Designing a minibinder for Yarrowia mL53

A protein surface that mixes hydrocarbon side chains, charged groups and exposed backbone asks a partner to do two things at once: cover the nonpolar patches, and replace the hydrogen bonds that polar groups make with water. That is the problem on the large ribosomal subunit protein mL53 from Yarrowia, the target of this 63-residue, two-helix minibinder. All structures and binding effects described here come from computation, and none from laboratory measurement.

Target sequence: MITKYFTNIAVQFKASSAGAHTARTFLAAIPLSAKTGGTKIVAKVLPEAGNGEDKIEVKFKDGHVIKVDPKLGKFVDLSRQFDSHSQKLKIAEKIDA

Starting binder: NLPGSWDELQVIFNEILLAVQKKAEEIEKETGSEDEVYARLDKVVGEAFAGLDVLYAAHAAHQ

A model of the two together, with the target as the first chain:
């Protein structure tokens, strides 16, 4: 998973959710160097009784936002969505250099 | 031990997550295939958080 072009990552989920494993795997796949590189990461486990919704939200350096429901896809599918946008930014970076 | 509060559960989650992230870096160094990295990571995540899921269930039952 390409994380170079992320500026903000917000993950929240209920521990009993069908999406909890996907959300945890996504967080685990984020390299520790992304945090020291300036990406702001927020991960919150939601109370079971609350009305909060599961989400994985990524904001990119160009201001583009991708928000997904971890219950609706596997980690590989989500990673591909984020990598698709990162590749576009990678190409744009090379053209401007 | 039974959990005290959601704040304590969040702290435990963050500690486990950090340990898993370090393990993920080791797996990436050991494995040449991205598919194999994700398969191993999937297993590590499931095992690492299994104990915390018990604590979440116990906490919900005591509310």
């Amino acid at each position: 998973m390409i994380t170079k072009y992320f500026t903000n990552i917000a993950v929240q989920f209920k521990a009993s959710s069908a999406g909890a494993h996907t959300a945890r795997t996504f967080l685990a796949a984020i390299p520790l160097s992304a945090k020291t590189g300036g990406t702001k990461i927020v991960a919150k486990v939601l109370p079971e009784a609350g009305n909060g919704e599961d989400k994985i939200e990524v904001k990119f350096k160009d201001g583009h936002v991708i928000k997904v429901d971890p219950k609706l896809g596997k980690f590989v599918d989500l990673s591909r969505q984020f990598d698709s946008h990162s590749q576009k930014l990678k190409i744009a970076e090379k053209i401007d250099a | 031990n039974l959990p005290g509060s959601w704040d304590e559960l969040q702290v435990i989650f963050n500690e486990i997550l950090l340990a898993v992230q370090k393990k993920a870096e080791e797996i990436e160094k050991e494995t040449g295939s991205e598919d194999e990295v994700y398969a191993r990571l999937d297993k590590v995540v499931g095992e690492a958080f299994a104990g915390l899921d018990v604590l979440y269930a116990a906490h919900a039952a005591h509310q």

The binder's first helix runs from target P47 and V45 past target L27 to target L32. Its second helix returns along target T25, H21 and R24. Each step mutates the baseline, the best binder so far, and is judged against it. Residues belong to the binder unless marked as the target's.

Step 1. Problem: Does W6K+G46Q improve predicted binding? Solution: No, it is roughly neutral. W6 rests against target L46 and P47, whereas lysine finds no lasting contact. Position 46 only grazes target H21, before and after. The contacts do not explain why losing the large ring has no net cost. The starting design remains the baseline.

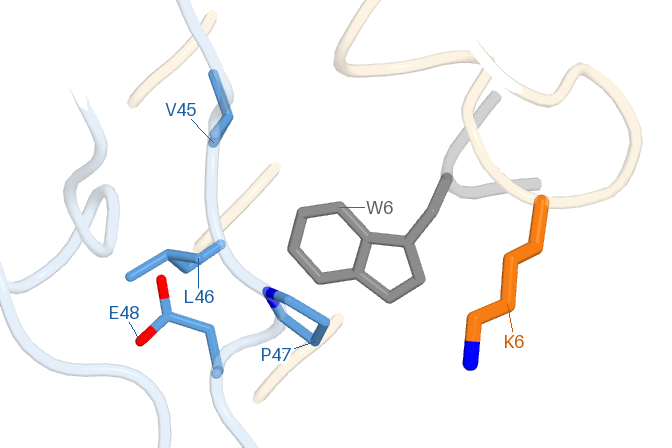
W6K beside target V45, L46, P47 and E48, with the old side chain gray, the new one orange and target residues blue. Each close-up shows one of several predicted models, with close polar atoms joined by dashes; the text goes by what most predictions agree on, which may be fewer bonds.

Step 2. Problem: Summarise the predicted consequence of Q10Y+L17V+V45Q. Solution: Greatly reduced binding. In the baseline, Q10 hydrogen-bonds to the backbone of target A43 and V45, L17 covers target L27 and A28, and binder V45 sits against target H21, R24 and T25. The variant cannot be placed reliably on the target. Losing an amide suited to a strand's backbone, shortening a leucine and making a packing residue polar could each contribute.

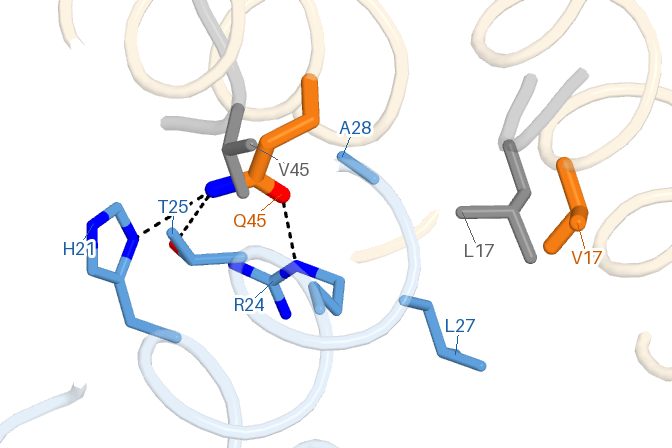
V45Q and L17V with target H21, R24, T25, L27 and A28.

Step 3. Problem: Describe the modelled binding effect of L17V+D42L or two. Solution: Steep decline. No dependable bound arrangement emerges. Leucine cannot reproduce the hydrogen bond from D42 to target H21, and the shorter V17 may fall short of target L27 and A28. Both variants containing L17V fare badly, but neither isolates it.

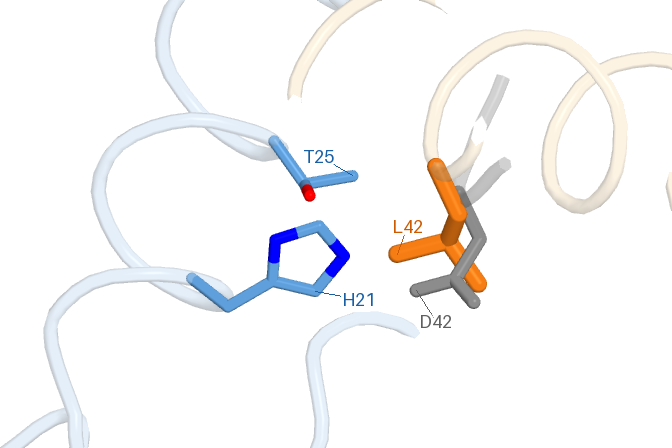
D42L with target H21 and T25.

Step 4. Problem: Is F13V+E25P a predicted upgrade over the baseline? Solution: No, it is a large downgrade, and the binding geometry becomes uncertain. Binder F13 normally nestles among target F13, L27 and V45, a hydrophobic patch that valine probably cannot fill. E25 lies against target L32 and hydrogen-bonds to its backbone. Proline lacks that polar side chain and may also distort the first helix.

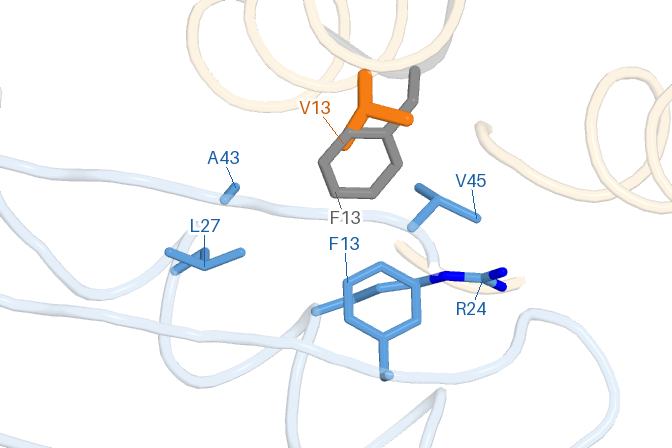
F13V with target F13, R24, L27, A43 and V45.

Step 5. Problem: Would G46Q be a step backward for predicted binding? Solution: No, more like standing still. Glutamine lies against target H21, which glycine only brushes, yet the added contact brings no clear benefit and the mutation is dropped. Its neutrality also suggests that W6K costs little in step 1.

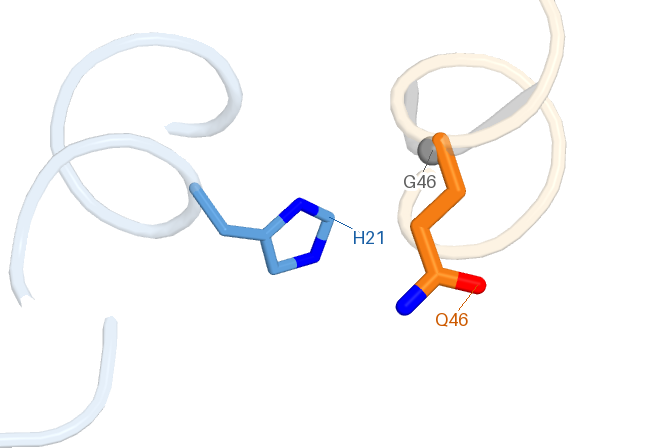
G46Q with target H21.

Step 6. Problem: Does Y56I improve computed binding? Solution: Yes. Late in the second helix, tyrosine contacts target A15 and V45, while isoleucine contacts target A15 and E48. The first helix gains too: W6 now packs against target V45 and hydrogen-bonds to its backbone, and Q10 reaches target K44. The smaller side chain may leave room for that helix to settle against the target strand. Y56I enters the baseline.

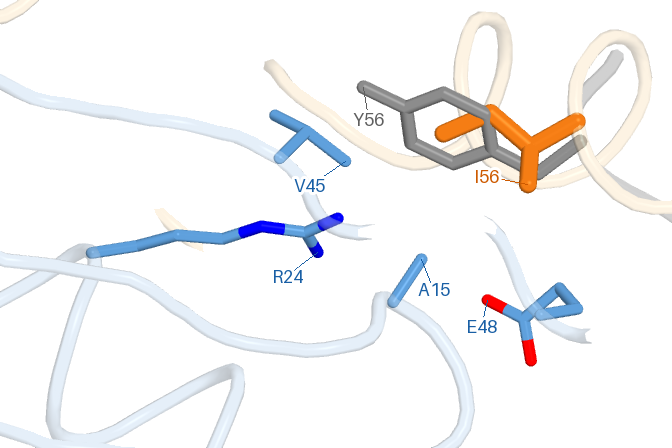
Y56I with target A15, R24, V45 and E48.

Step 7. Problem: Summarise the expected consequence of H59Y. Solution: Essentially unaltered binding. Neither ring makes a persistent target contact from this position near the end of the second helix, which probably explains the indifference. H59 stays.

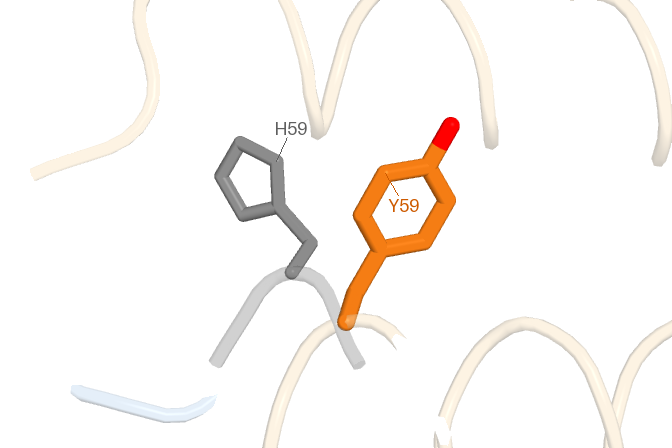
H59Y, with no target residue near enough to draw.

Step 8. Problem: Briefly describe the predicted binding effect of F13I. Solution: Severe decline. This mutation alone leaves the binder without a well-defined position on the target. Isoleucine is still hydrophobic, so the patch formed by target F13, L27 and V45 appears to need the reach and flat shape of an aromatic ring as well. Binder F13 is retained.

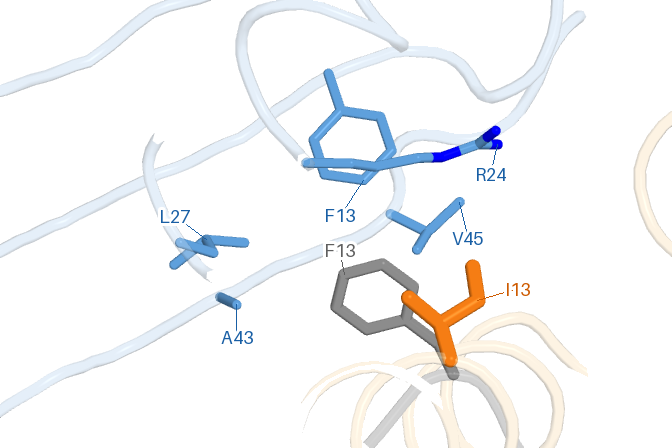
F13I with target F13, R24, L27, A43 and V45.

Step 9. Problem: Is A24L+Y38H+I56E an upgrade for modelled binding? Solution: No, it is a major downgrade. L24 reaches target A29. H38 keeps target F75 and adds target V76, but lacks tyrosine's hydrogen bond to the backbone of target M1. E56 trades packing on target E48 for a salt bridge with target R24. Elsewhere, W6 and E25 lose their bonds to the target backbone, while F13, V20 and Q21 gain contacts. The lost hydrogen bonds may outweigh these additions, though no single mutation can be blamed.

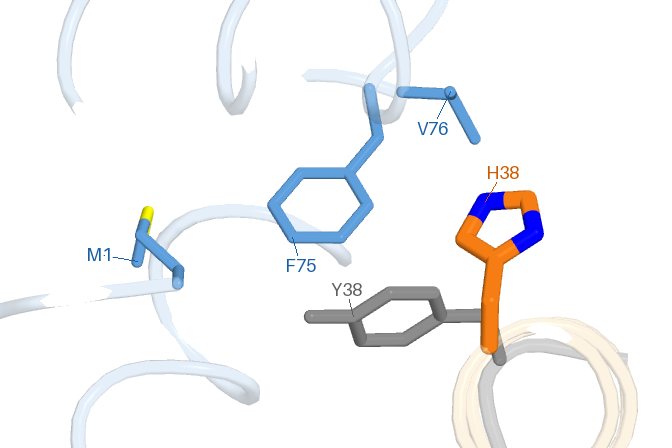
Y38H with target M1, F75 and V76.

Step 10. Problem: Would K22R+A24K set predicted binding back? Solution: No, it is a step forward. A24 scarcely reaches target A28, but the longer lysine lies against target A29 and hydrogen-bonds to its backbone. Position 22 only skims target L32 either way, and E25 loses its bond to that residue's backbone. K24 is the likelier contributor, pairing a hydrocarbon stem with a hydrogen-bond donor, but it is not tested alone. Both mutations are carried forward.

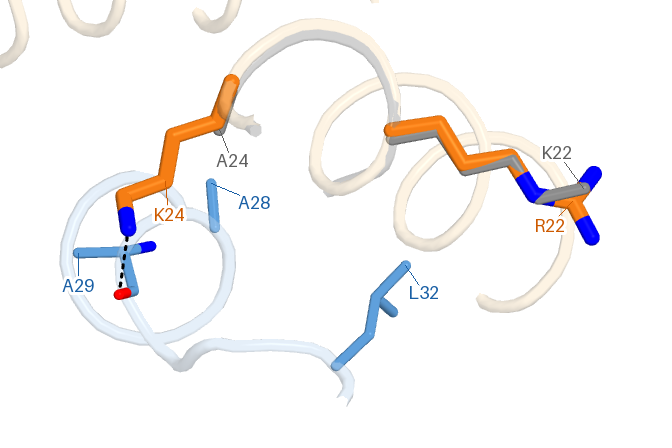
A24K and K22R with target A28, A29 and L32.

Step 11. Problem: Does L18Q+Y38F+V45I improve predicted binding? Solution: No, it makes it worse. Q18 gives up leucine's faint contact with target L32. F38 packs against target T25, A29 and F75, but has no hydroxyl to bond with the backbone of target M1. I45 keeps valine's partners, while L17 loses target A28 and L41 loses target A29. The missing hydroxyl and crowding by isoleucine are both plausible causes.

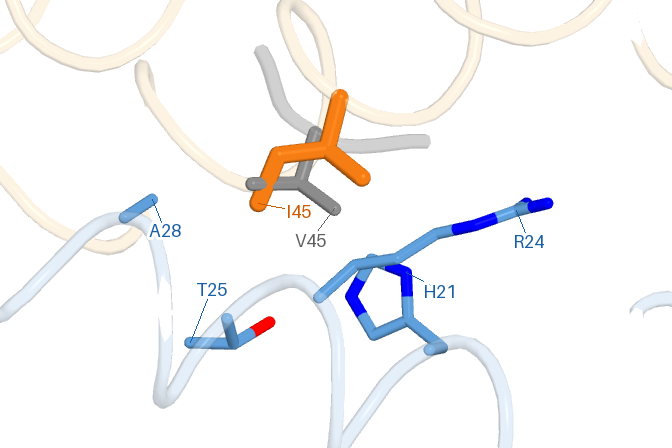
V45I with target H21, R24, T25 and A28.

Step 12. Problem: Summarise the computed consequence of L18P+E25S. Solution: Much reduced binding. Both positions let go of target L32. Farther away, W6 loses its hold on target V45 and L46 and touches target E48, while Q21 and D42 gain hydrogen bonds. Proline interrupts a helix's own hydrogen bonding, so distortion of the first helix could explain such distant changes, although serine may share the responsibility.

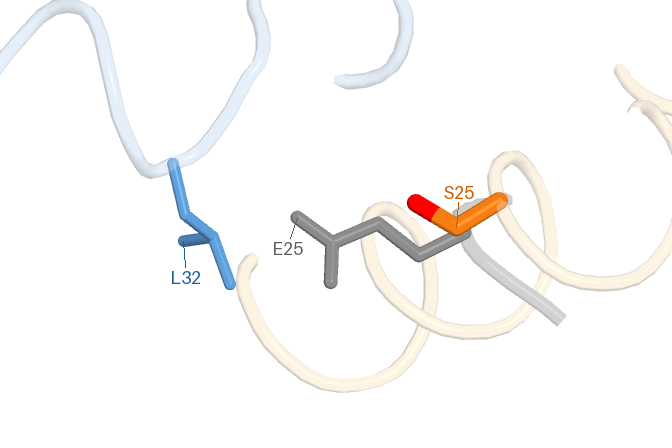
E25S with target L32.

Step 13. Problem: Describe the predicted binding effect of W6L+D53E. Solution: Decline. Leucine still touches target V45 and P47, but loses target L46 and the backbone hydrogen bond that tryptophan's ring NH can donate. E53 preserves the salt bridge to target R24. A60 loses target E48, while F13 and Y38 add contacts. Since W6K is tolerated in step 1, tryptophan may matter more once Y56I brings in its hydrogen bond, or the longer acid may be the liability.

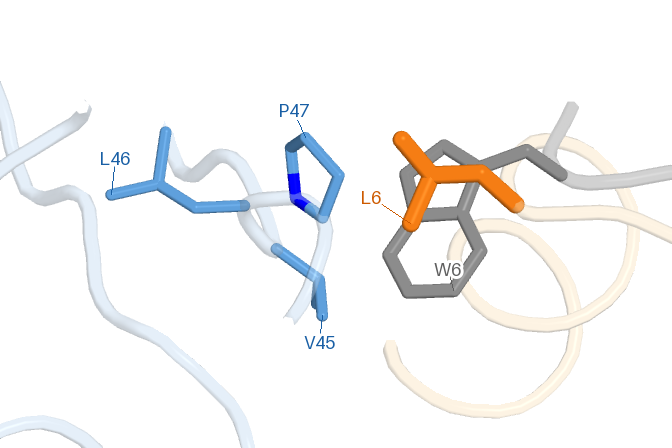
W6L with target V45, L46 and P47.

Step 14. Problem: Is G4K+F49W a predicted upgrade over the baseline? Solution: Yes, it is an upgrade. Position 4, in the opening loop, has no stable target contact before or after. Tryptophan lies against target R24 as phenylalanine does, a pairing that suits arginine's flat, positive head, and L17 loses target A28. These contacts do not explain the gain. Both mutations join the baseline.

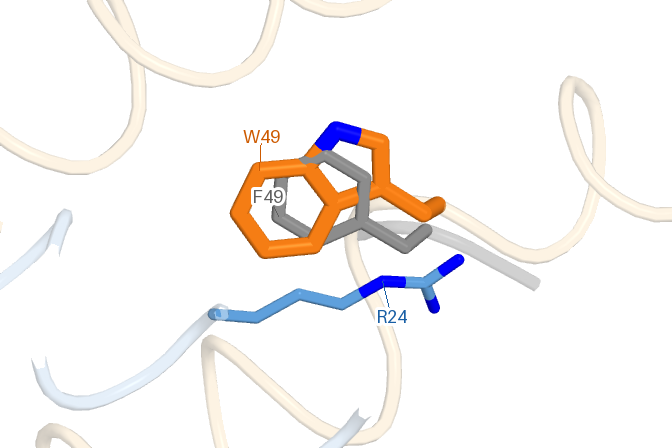
F49W with target R24.

Step 15. Problem: Would Q21L+W49Q be a step backward? Solution: Yes, predicted binding worsens sharply, with no trustworthy placement of the binder. Q21 packs against target A28 and L32 while hydrogen-bonding to the backbone of target L27, a bond that leucine's side chain cannot make. W49Q also takes the aromatic face away from target R24. Either loss could matter.

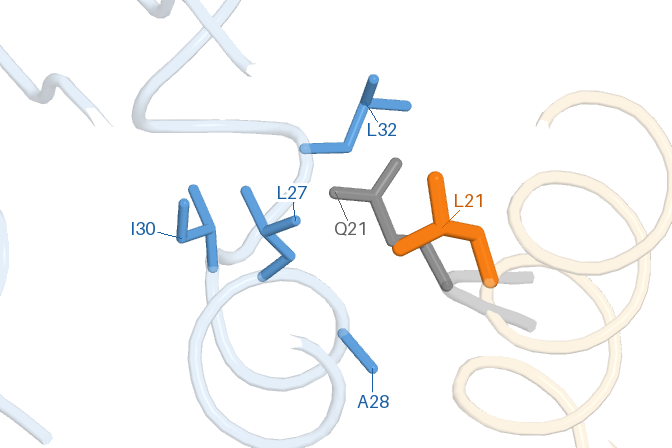
Q21L with target L27, A28, I30 and L32.

Step 16. Problem: Does L17Y+Q21E+E25P improve modelled binding? Solution: No, it makes it far worse, and the complex has no reliable geometry. Tyrosine may be too bulky where L17 meets target L27. Glutamate resembles Q21 in shape but, when charged, cannot donate a hydrogen bond to a backbone carbonyl. Proline again threatens the helix beside target L32. Their separate effects remain unknown.

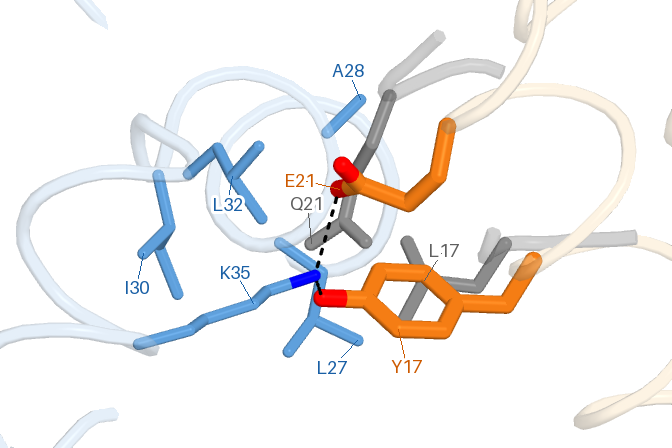
Q21E and L17Y with target L27, A28, I30, L32 and K35.

Step 17. Problem: Summarise the predicted consequence of L9I+V11A+W49F. Solution: Enhanced binding. Positions 9 and 11 in the first helix make no sustained target contact in either form, and the restored F49 still rests on target R24. L17 regains target A28, while Q10 loses target K44. A subtle change in the binder's own packing is possible, but the contacts give no clear cause, nor do they establish which ring is better at position 49. All three mutations are kept.

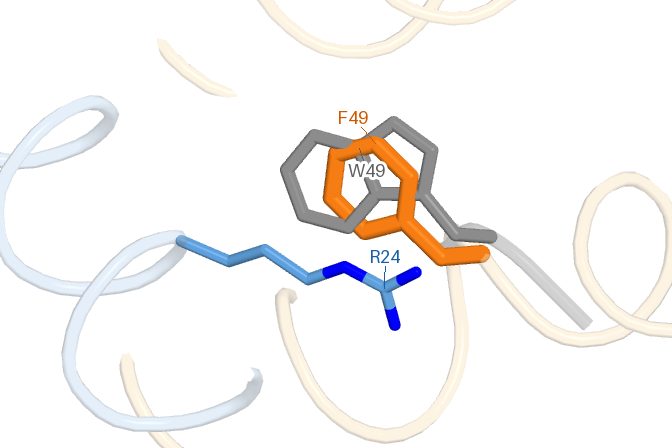
W49F with target R24.

Step 18. Problem: Describe the expected binding effect of Q63K. Solution: Decline. The terminal glutamine only brushes target A49, and lysine makes no lasting contact. So small a change does not readily account for the result. Q63 stays.

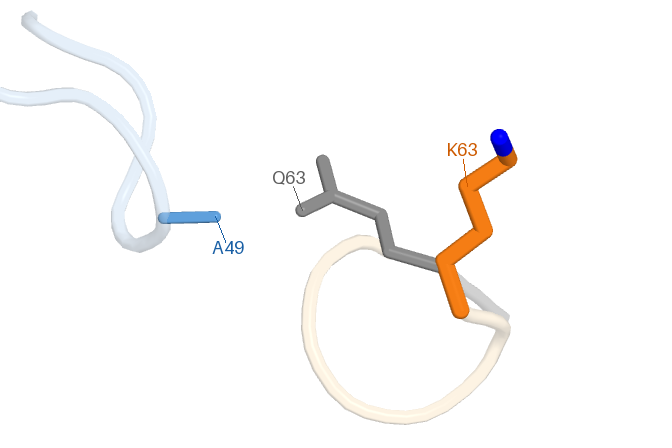
Q63K with target A49.

The best design is the baseline from step 17, which carries G4K+L9I+V11A+K22R+A24K+Y56I relative to the start. It is predicted to bind far better than the starting binder, with a confidently modelled interface.

Final binder: NLPKSWDEIQAIFNEILLAVQRKKEEIEKETGSEDEVYARLDKVVGEAFAGLDVLIAAHAAHQ

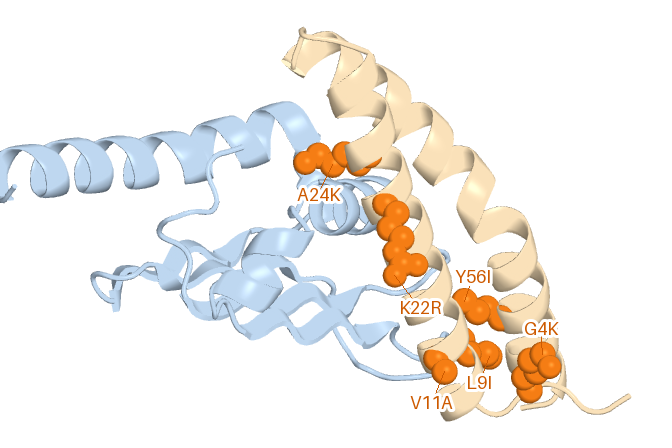
The whole final complex, with the target pale blue, the binder pale orange and side chains that differ from the start as orange spheres.

The predictions favor a hydrophobic center flanked by side chains that bond to the target's backbone. The clearest evidence is for phenylalanine at binder position 13, against target F13, L27 and V45, and for isoleucine over tyrosine at position 56, beside target A15 and E48. Binder L17, L41 and V45 supply aliphatic packing along the target helix, although L41 is never varied.

Around that center, the evidence comes from combined mutations. The favored design has hydrogen-bond donors at W6 and Q10 for the target strand, at Q21 and K24 for the backbone of target L27 and A29, and at Y38 for that of target M1. D42 partners target H21, while an aromatic ring at position 49 and the acid D53 meet target R24.

The predictions argue against a smaller branched residue at position 13 and, less directly, against prolines in the first helix, resizing L17, or removing the hydrogen-bonding groups at positions 10, 21, 38 and 42. They favor preserving this arrangement over adding contacts at its expense.